Side-chain swaps in a minibinder against a nuclear transport factor 2 family protein

The target was a nuclear transport factor 2 family protein from Bacteroidota.

Target sequence: MESKPTQTTINIQLIKKNNCPMKNYIFYIAVFSISIGSVYSQESEFNSQEIFYELRQKDSLVFNLGFNHCDSTQLRMLLSDDLEFYHDQNGILKSKEILIQSIPNLCKMDYKPIRVLIDNSLQVFPLFSNGKIYGAIQTGIHEFYGEEKDKPRYLTSTAKFTHVWIIEGGEWKLKRILSYDHVIPRK

Starting minibinder sequence: GFSLDRFIRELEAIARDFLERHSRLPAPGAEEEQARVLDESKAAIRELYERYARDEGPTGEELEEIEELKEMVIAFLKREFERQIAQKLF

Folding the sequences together gives this model.
Amino acid sequence: MESKPTQTTINIQLIKKNNCPMKNYIFYIAVFSISIGSVYSQESEFNSQEIFYELRQKDSLVFNLGFNHCDSTQLRMLLSDDLEFYHDQNGILKSKEILIQSIPNLCKMDYKPIRVLIDNSLQVFPLFSNGKIYGAIQTGIHEFYGEEKDKPRYLTSTAKFTHVWIIEGGEWKLKRILSYDHVIPRK
Amino acid sequence: GFSLDRFIRELEAIARDFLERHSRLPAPGAEEEQARVLDESKAAIRELYERYARDEGPTGEELEEIEELKEMVIAFLKREFERQIAQKLF
Repeated sequence: MESKPTQTTINIQLIKKNNCPMKNYIFYIAVFSISIGSVYSQESEFNSQEIFYELRQKDSLVFNLGFNHCDSTQLRMLLSDDLEFYHDQNGILKSKEILIQSIPNLCKMDYKPIRVLIDNSLQVFPLFSNGKIYGAIQTGIHEFYGEEKDKPRYLTSTAKFTHVWIIEGGEWKLKRILSYDHVIPRK
Repeated sequence: GFSLDRFIRELEAIARDFLERHSRLPAPGAEEEQARVLDESKAAIRELYERYARDEGPTGEELEEIEELKEMVIAFLKREFERQIAQKLF
């Protein structure tokens, strides 16, 4: 039976557990070393909390680097070749390349768009087939702001998103982007 | 003769036409067409200003006023162009 090596997480948890009892510290190190060896030889088991944090980090790579800093190379590495993007106002995009080619323009304008995740809105739901994880559904709410030289940042819209992540070749790839319920602030 | 109200109405018509044309373009992938629409609209606004300056006999004060309106609307169109490009991506 296969657990994902959560060995880094296990190391952190063992350190946290040992904050109080010093006498158990040496025992945990020995048991931990043996357990790592056994688990490392086989299929790993995903911890739902670890998947949440990993995909929150992937979200940051897509938006903080890809969108906010126009890192189209980073974005290309995260997108599935079979990308489909459904937008509630702009229709369907089935071209990863067109999406990536649009990113550099965001840093060439006088107006700079900024995406901010509403952090406590993020949820991640793993997807299984025959007991094995193959992907995850990630949902949340995000805000978009505009930045201009010498002006305070201002809110331009809020929206909901649903992202379908799929494991392809051992890597999480963003396969479906659903962007919906865009609301523009009223004046 | 010179009419500020008529200038404003013609200016608003150009801006409204821009907004309608720009909002109907598909995205992502239409950035060059969107830029072309913006350039055409700016050219139309500049031509409107030049026509009034040349043909309508504005006072110096009136000329300064329509020049300011021209620049304000051009800046607004550029801002809206850039905002919509960004908004259409996500």

Every structure and binding outcome described here was computed rather than measured.

The first trial put tryptophan in place of Pro28, a binder loop residue resting on target Leu93. Computed binding went up, and the variant became the running best. The binder shifted, and its new ring met target Phe85 and Ile98 as well as Leu93, suggesting that a longer side chain could cover more of this hydrophobic patch.

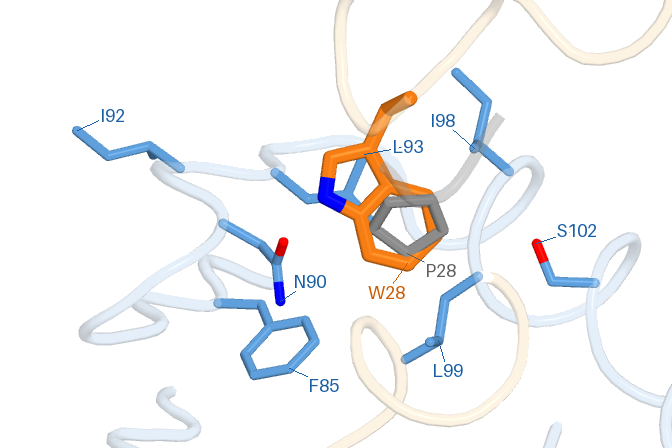
Tryptophan (orange) in place of Pro28 (gray), with target residues in blue, including Phe85, Leu93 and Ile98. Here and below, any dashes link polar atoms that lie close in one sampled model; the text counts only contacts that most of the models share.

The second trial put isoleucine in place of Trp28, which lay on that same patch. This was predicted to destabilize the complex, so tryptophan stayed. No reliable binding arrangement emerged. Although hydrophobic, the short, branched isoleucine probably lacked the reach or shape for the site.

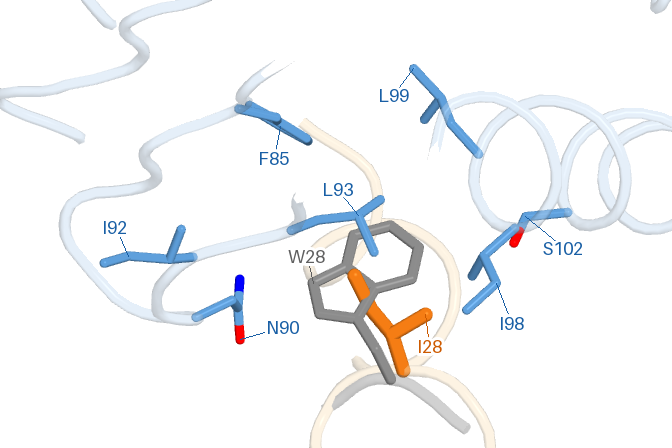
Isoleucine in place of Trp28, overlaid on the earlier pose near target Phe85, Leu93 and Ile98.

The third trial combined glutamate in place of Ala86, which touched target Tyr111 and Pro113, with arginine in place of Lys88, which touched target Asn90. Computed binding went down, and neither was kept. The binder could not be placed with confidence. A charged group may have fitted poorly in alanine's snug site, but the swaps were not tested separately.

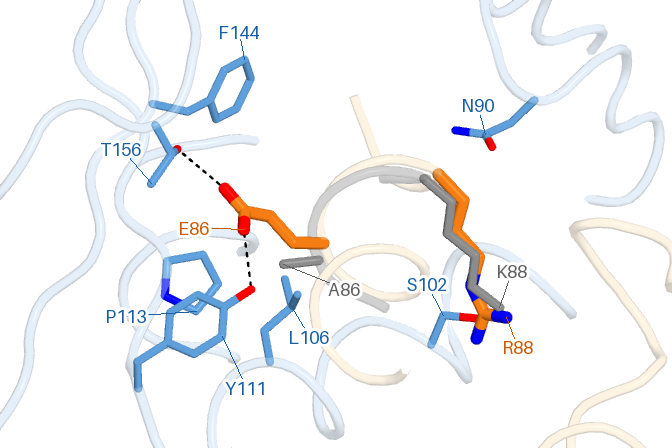
Glutamate in place of Ala86 and arginine in place of Lys88, near target Asn90, Tyr111 and Pro113.

In the fourth trial, glycine went in place of Ser41, which had no lasting target contact, and phenylalanine in place of Lys88, beside target Asn90. The pair was expected to help and was carried forward. In a shifted pose, Phe88 lay against target Lys4, His87, Gln89 and Asn90, with backbone hydrogen bonds to His87 and Asn90. The binder also gained contacts near the target's N-terminus. The broader interface may explain the gain, though neither swap can be credited alone.

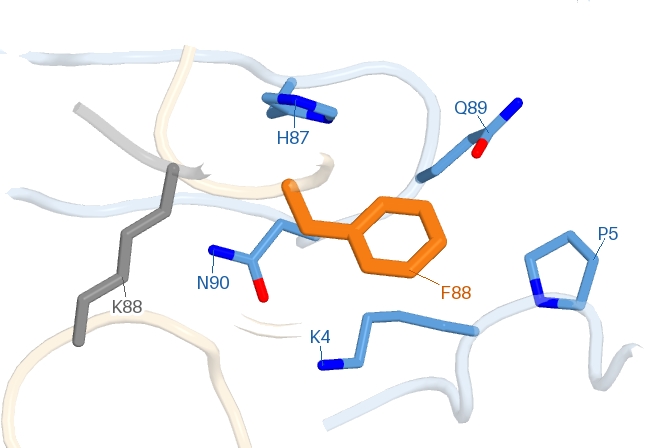
Phenylalanine in place of Lys88 near target Lys4, His87, Gln89 and Asn90, with the old binder overlaid on the new pose.

The fifth trial put tyrosine in place of both Glu12 and Glu20, and serine in place of Leu89. Glu12 had hydrogen-bonded to the backbone of target Ile12, Glu20 had grazed target Thr6, and Leu89 had rested on target Phe67 and Leu106. Computed binding went down sharply, and the swaps were dropped. The binder moved, neither tyrosine held a contact, and Ser89 reached only Phe67. A small polar group probably covered this hydrophobic surface poorly, although the tyrosines may have contributed.

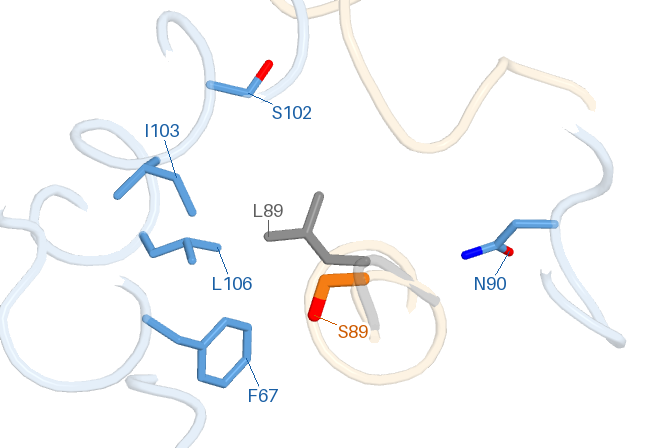
Serine in place of Leu89, near target Phe67 and Leu106.

The sixth trial put methionine in place of Glu12, leucine in place of Ala27 and glycine in place of Lys78. The old residues had made, respectively, a hydrogen bond to target Ile12, a backbone hydrogen bond to target Asn90 and a salt bridge to target Asp110. The set was expected to hurt greatly and was discarded. With no dependable pose the cause remained uncertain, but glycine cannot form the salt bridge and tends to loosen helices.

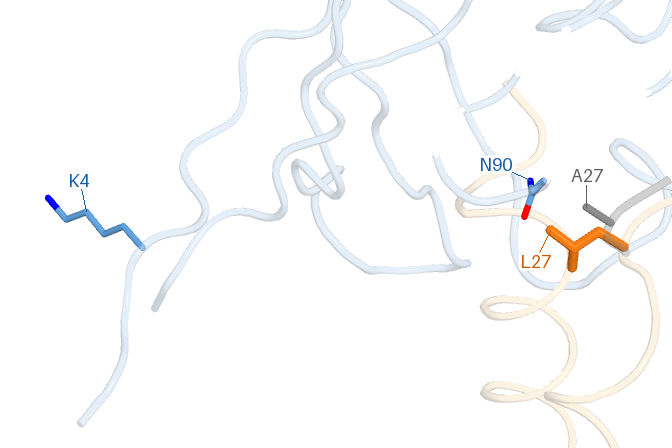
Leucine in place of Ala27, near target Lys4 and Asn90.

The seventh trial put phenylalanine in place of Leu89, which touched target Phe67 and Leu106. The swap was predicted to stabilize the complex and was kept. The ring retained both partners and added target Leu99, Ser102 and Ile103, apparently filling a mostly hydrophobic hollow that leucine had only partly occupied.

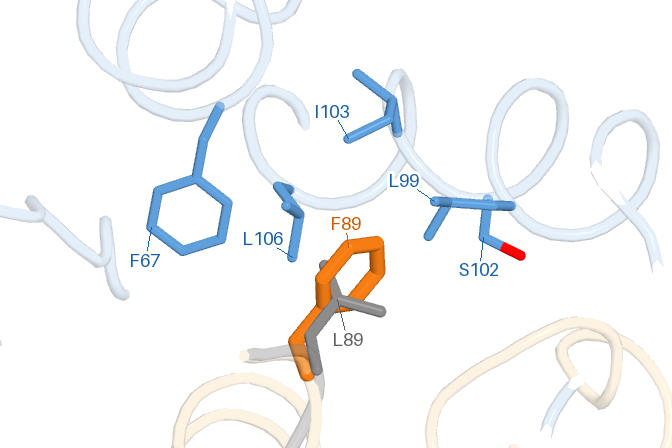
Phenylalanine in place of Leu89, among target Phe67, Leu99, Ser102, Ile103 and Leu106.

The eighth trial brought glutamate in place of Phe76, asparagine in place of Gln87 and arginine in place of Phe88. Phe76 had no regular partner, Gln87 had hydrogen-bonded to target Gln89, and Phe88 had leaned on target Gln89 and Asn90. Computed binding went up, and all three entered the running best. Glu76 met target Ile10 and Ile15, Asn87 hydrogen-bonded to target Tyr111, and Arg88 kept the backbone bonds while adding a hydrogen bond to Asn90. Together these may have outweighed the lost salt bridge between binder Arg79 and target Glu148.

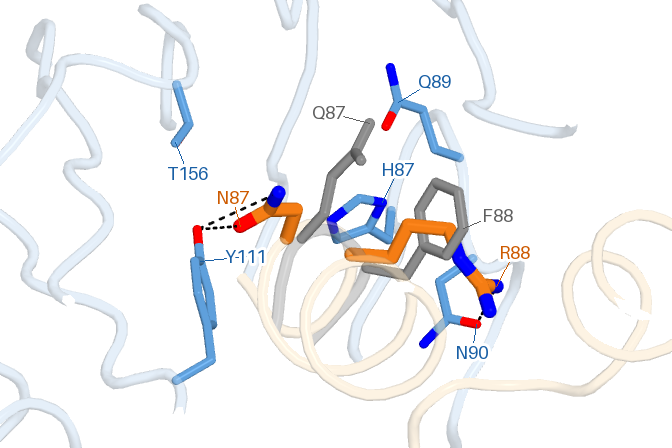
Arginine in place of Phe88 and asparagine in place of Gln87, near target Gln89, Asn90 and Tyr111, with the old binder overlaid on the new pose.

The ninth trial put threonine in place of Glu20, which brushed target Thr8. Computed binding was essentially unchanged, and glutamate stayed. Threonine made the same glancing contact, suggesting that this peripheral position mattered little.

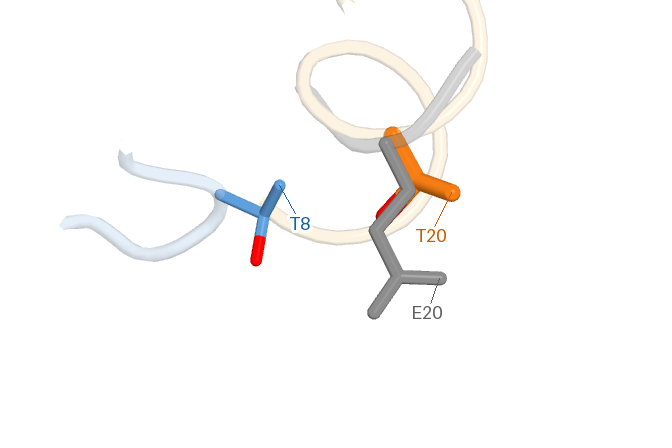
Threonine in place of Glu20, beside target Thr8.

The tenth trial put leucine in place of Ile8, glutamine in place of Lys78 and glutamate in place of Arg83. Ile8 had touched target Ile12, while Lys78 and Arg83 had formed salt bridges to target Asp110 and Glu148, respectively. Predicted to destabilize the complex severely, the set was not kept. The pose shifted, and although Leu8 still met Ile12, Gln78 had no steady partner and Glu83 sat near the like-charged Glu148. Trading two attractions for a repulsion was the likely cost.

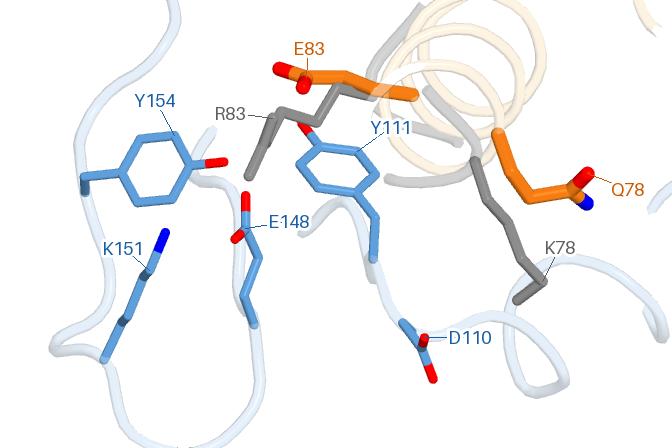
Glutamate in place of Arg83 and glutamine in place of Lys78, near target Asp110, Tyr111 and Glu148.

The eleventh trial paired arginine in place of Trp28 with tryptophan in place of Phe90. Trp28 had covered target Phe85, His87, Asn90, Gly91 and Leu93, and Phe90 had sat among target Phe63, Phe67, Phe85, Phe144 and Ile177. Computed binding held about level, and the running best stood. Arg28 still reached Phe85 and Leu93, while Trp90 added target Val62 and Leu99 but lost a backbone hydrogen bond to target His182. Both swaps may have been tolerated, or their effects may have cancelled.

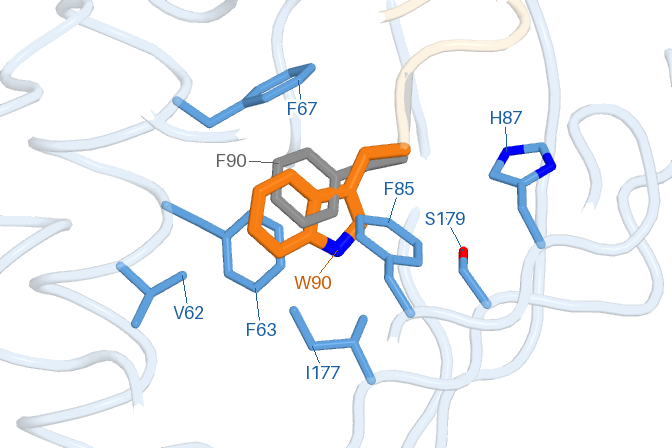
Tryptophan in place of Phe90, among target Val62, Phe63, Phe67 and Phe85.

The twelfth trial put proline in place of Glu12, which touched target Ile12 and hydrogen-bonded to its backbone. It was expected neither to help nor to hurt appreciably and was not adopted. Proline made no lasting contact, so that bond was perhaps dispensable, or offset by a new one between binder Glu31 and target Ser102.

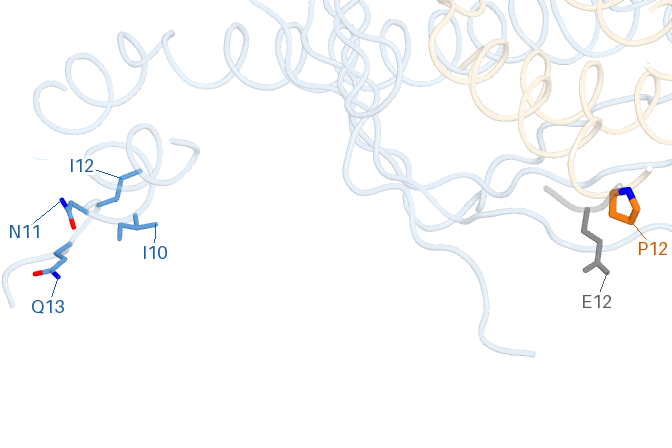
Proline in place of Glu12, near target Ile10, Asn11, Ile12 and Gln13.

The thirteenth trial put valine in place of Leu19, serine in place of Glu31 and methionine in place of Glu82. Leu19 had lain along target Thr8 to Ile10, and Glu31 against target Asn105. Glu82 had touched target Met109 and hydrogen-bonded to the backbone of target Asp110 and Tyr111, close to the aspartate's negative charge. Computed binding went up, and all three were retained. Val19 lost contact and Ser31 stayed on Asn105, while Met82 nestled among target Met109, Tyr111, Lys112, Pro113, Gly146 and Tyr154. Exchanging repulsion for nonpolar packing was a plausible cause, though it was not isolated.

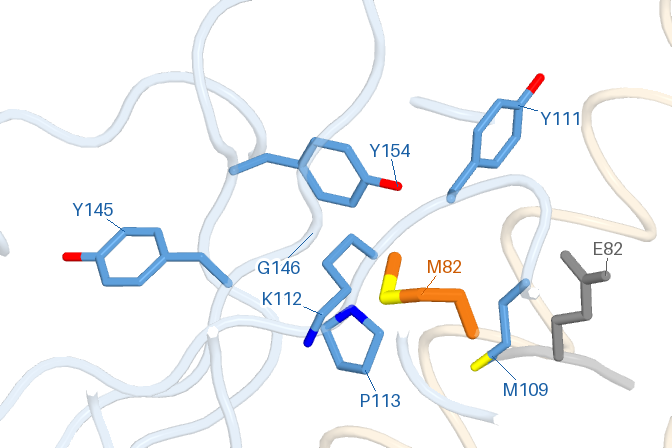
Methionine in place of Glu82, among target Met109, Tyr111, Pro113 and Tyr154.

The fourteenth trial combined methionine in place of Gln34, isoleucine in place of Ala86 and tryptophan in place of Phe90. Gln34 had skimmed target Asn105, Ala86 had touched target Pro113, and Phe90 had occupied the target's phenylalanine-lined pocket. The combination was expected to hurt badly and was set aside. Met34 had no steady partner, Ile86 added target Phe144 and Thr156, and Trp90 packed more widely and hydrogen-bonded to target His163. These gains did not explain the outcome. Binder Lys78 and Met82 lost some packing, hinting at crowding.

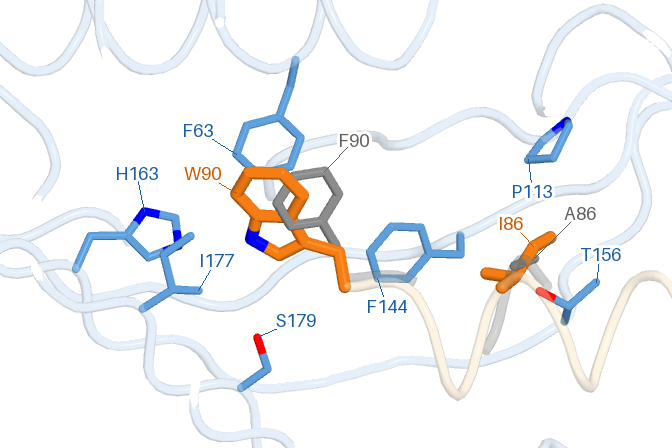
Tryptophan in place of Phe90 and isoleucine in place of Ala86, near target Pro113, Phe144, Thr156 and His163.

The fifteenth trial put phenylalanine in place of Glu76, lysine in place of Arg88 and leucine in place of Phe89. Glu76 by then had no lasting contact, Arg88 hydrogen-bonded to target His87 and Asn90, and Phe89 filled the hollow beside target Phe67. Computed binding went down steeply, and none was kept. Phe76 met target Ile10 and Ile15, but Lys88's hydrogen bonding shrank to the backbone link with Asn90, and Leu89 touched only Phe67. Losses at these neighboring positions probably compounded each other.

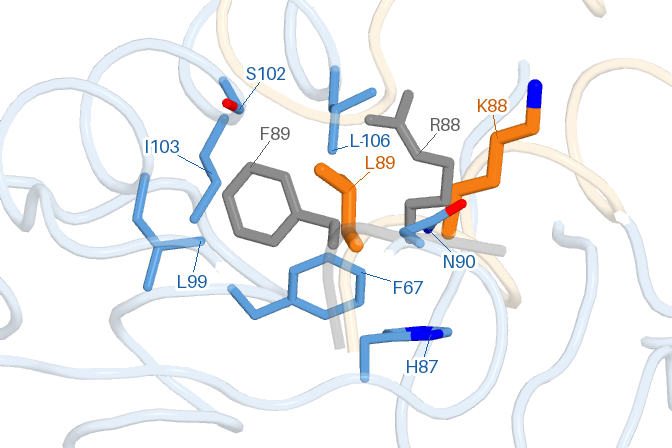
Leucine in place of Phe89 and lysine in place of Arg88, near target Phe67, His87, Asn90 and Leu106.

The sixteenth trial put histidine in place of Phe89, which contacted target Phe67, Leu99, Ser102, Ile103 and Leu106. The swap was predicted to destabilize the complex greatly, so phenylalanine remained. Histidine gained a hydrogen bond to Ser102 but lost Leu99 and Ile103. A smaller, polar ring apparently could not make up for the missing hydrophobic burial.

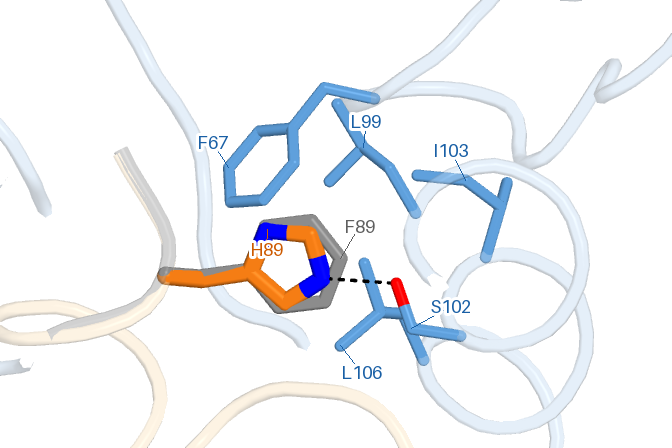
Histidine in place of Phe89, among target Phe67, Leu99, Ser102, Ile103 and Leu106.

The seventeenth trial put proline in place of Trp28, which spanned target Phe85, His87, Asn90, Gly91, Leu93 and Leu99. Computed binding went far down, and tryptophan was retained. The binder shifted and proline reached only the two leucines, supporting the inference that this position needed a long side chain.

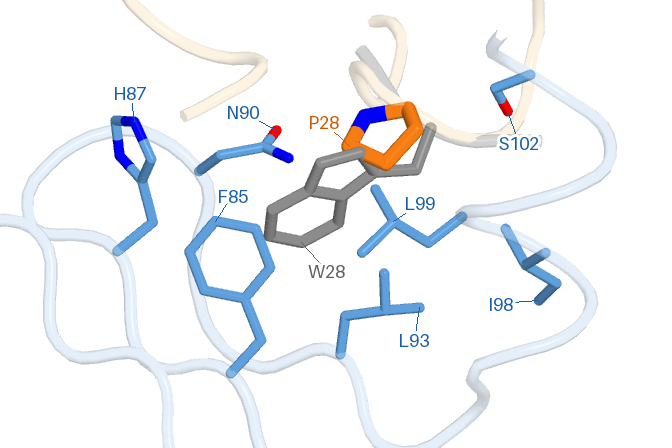
Proline in place of Trp28, near target Phe85, His87, Leu93 and Leu99.

The best design overall came from the thirteenth trial, with a confidently modelled interface and computed binding far above that of the start. Its new residues were Val19, Trp28, Ser31, Gly41, Glu76, Met82, Asn87, Arg88 and Phe89.

Final sequence: GFSLDRFIRELEAIARDFVERHSRLPAWGASEEQARVLDEGKAAIRELYERYARDEGPTGEELEEIEELKEMVIAELKREFMRQIANRFF

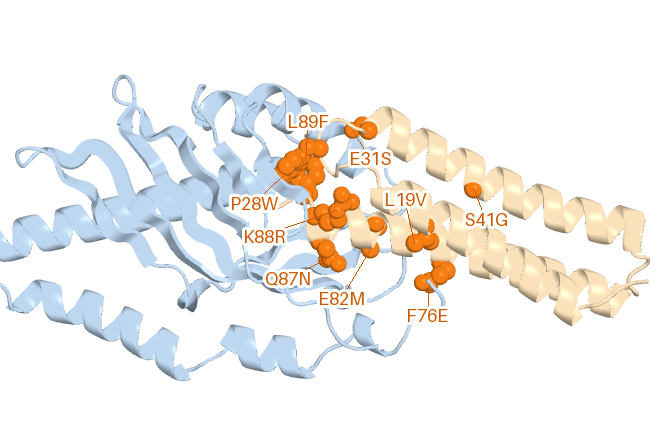
The whole final complex, with the target pale blue, the binder pale orange and side chains that differ from the start as orange spheres.

The predictions most clearly favored large hydrophobic rings at two binder positions, each tested alone: tryptophan at 28, reaching target Phe85 and Leu93, and phenylalanine at 89, between target Phe67 and the helix bearing Leu99 and Leu106. Binder Phe90 occupied the adjoining aromatic pocket, and neither variant with tryptophan there raised computed binding. On the weaker evidence of combined swaps, the predictions favored methionine at 82, a small residue at 86, hydrogen-bonding residues at 87 and 88, and positive charge around 78, facing target Asp110 and Glu148. They disfavored short side chains at 28 and smaller or polar ones at 89 and, less certainly, bulk or charge at 86 and acidic residues facing the target's acidic loops.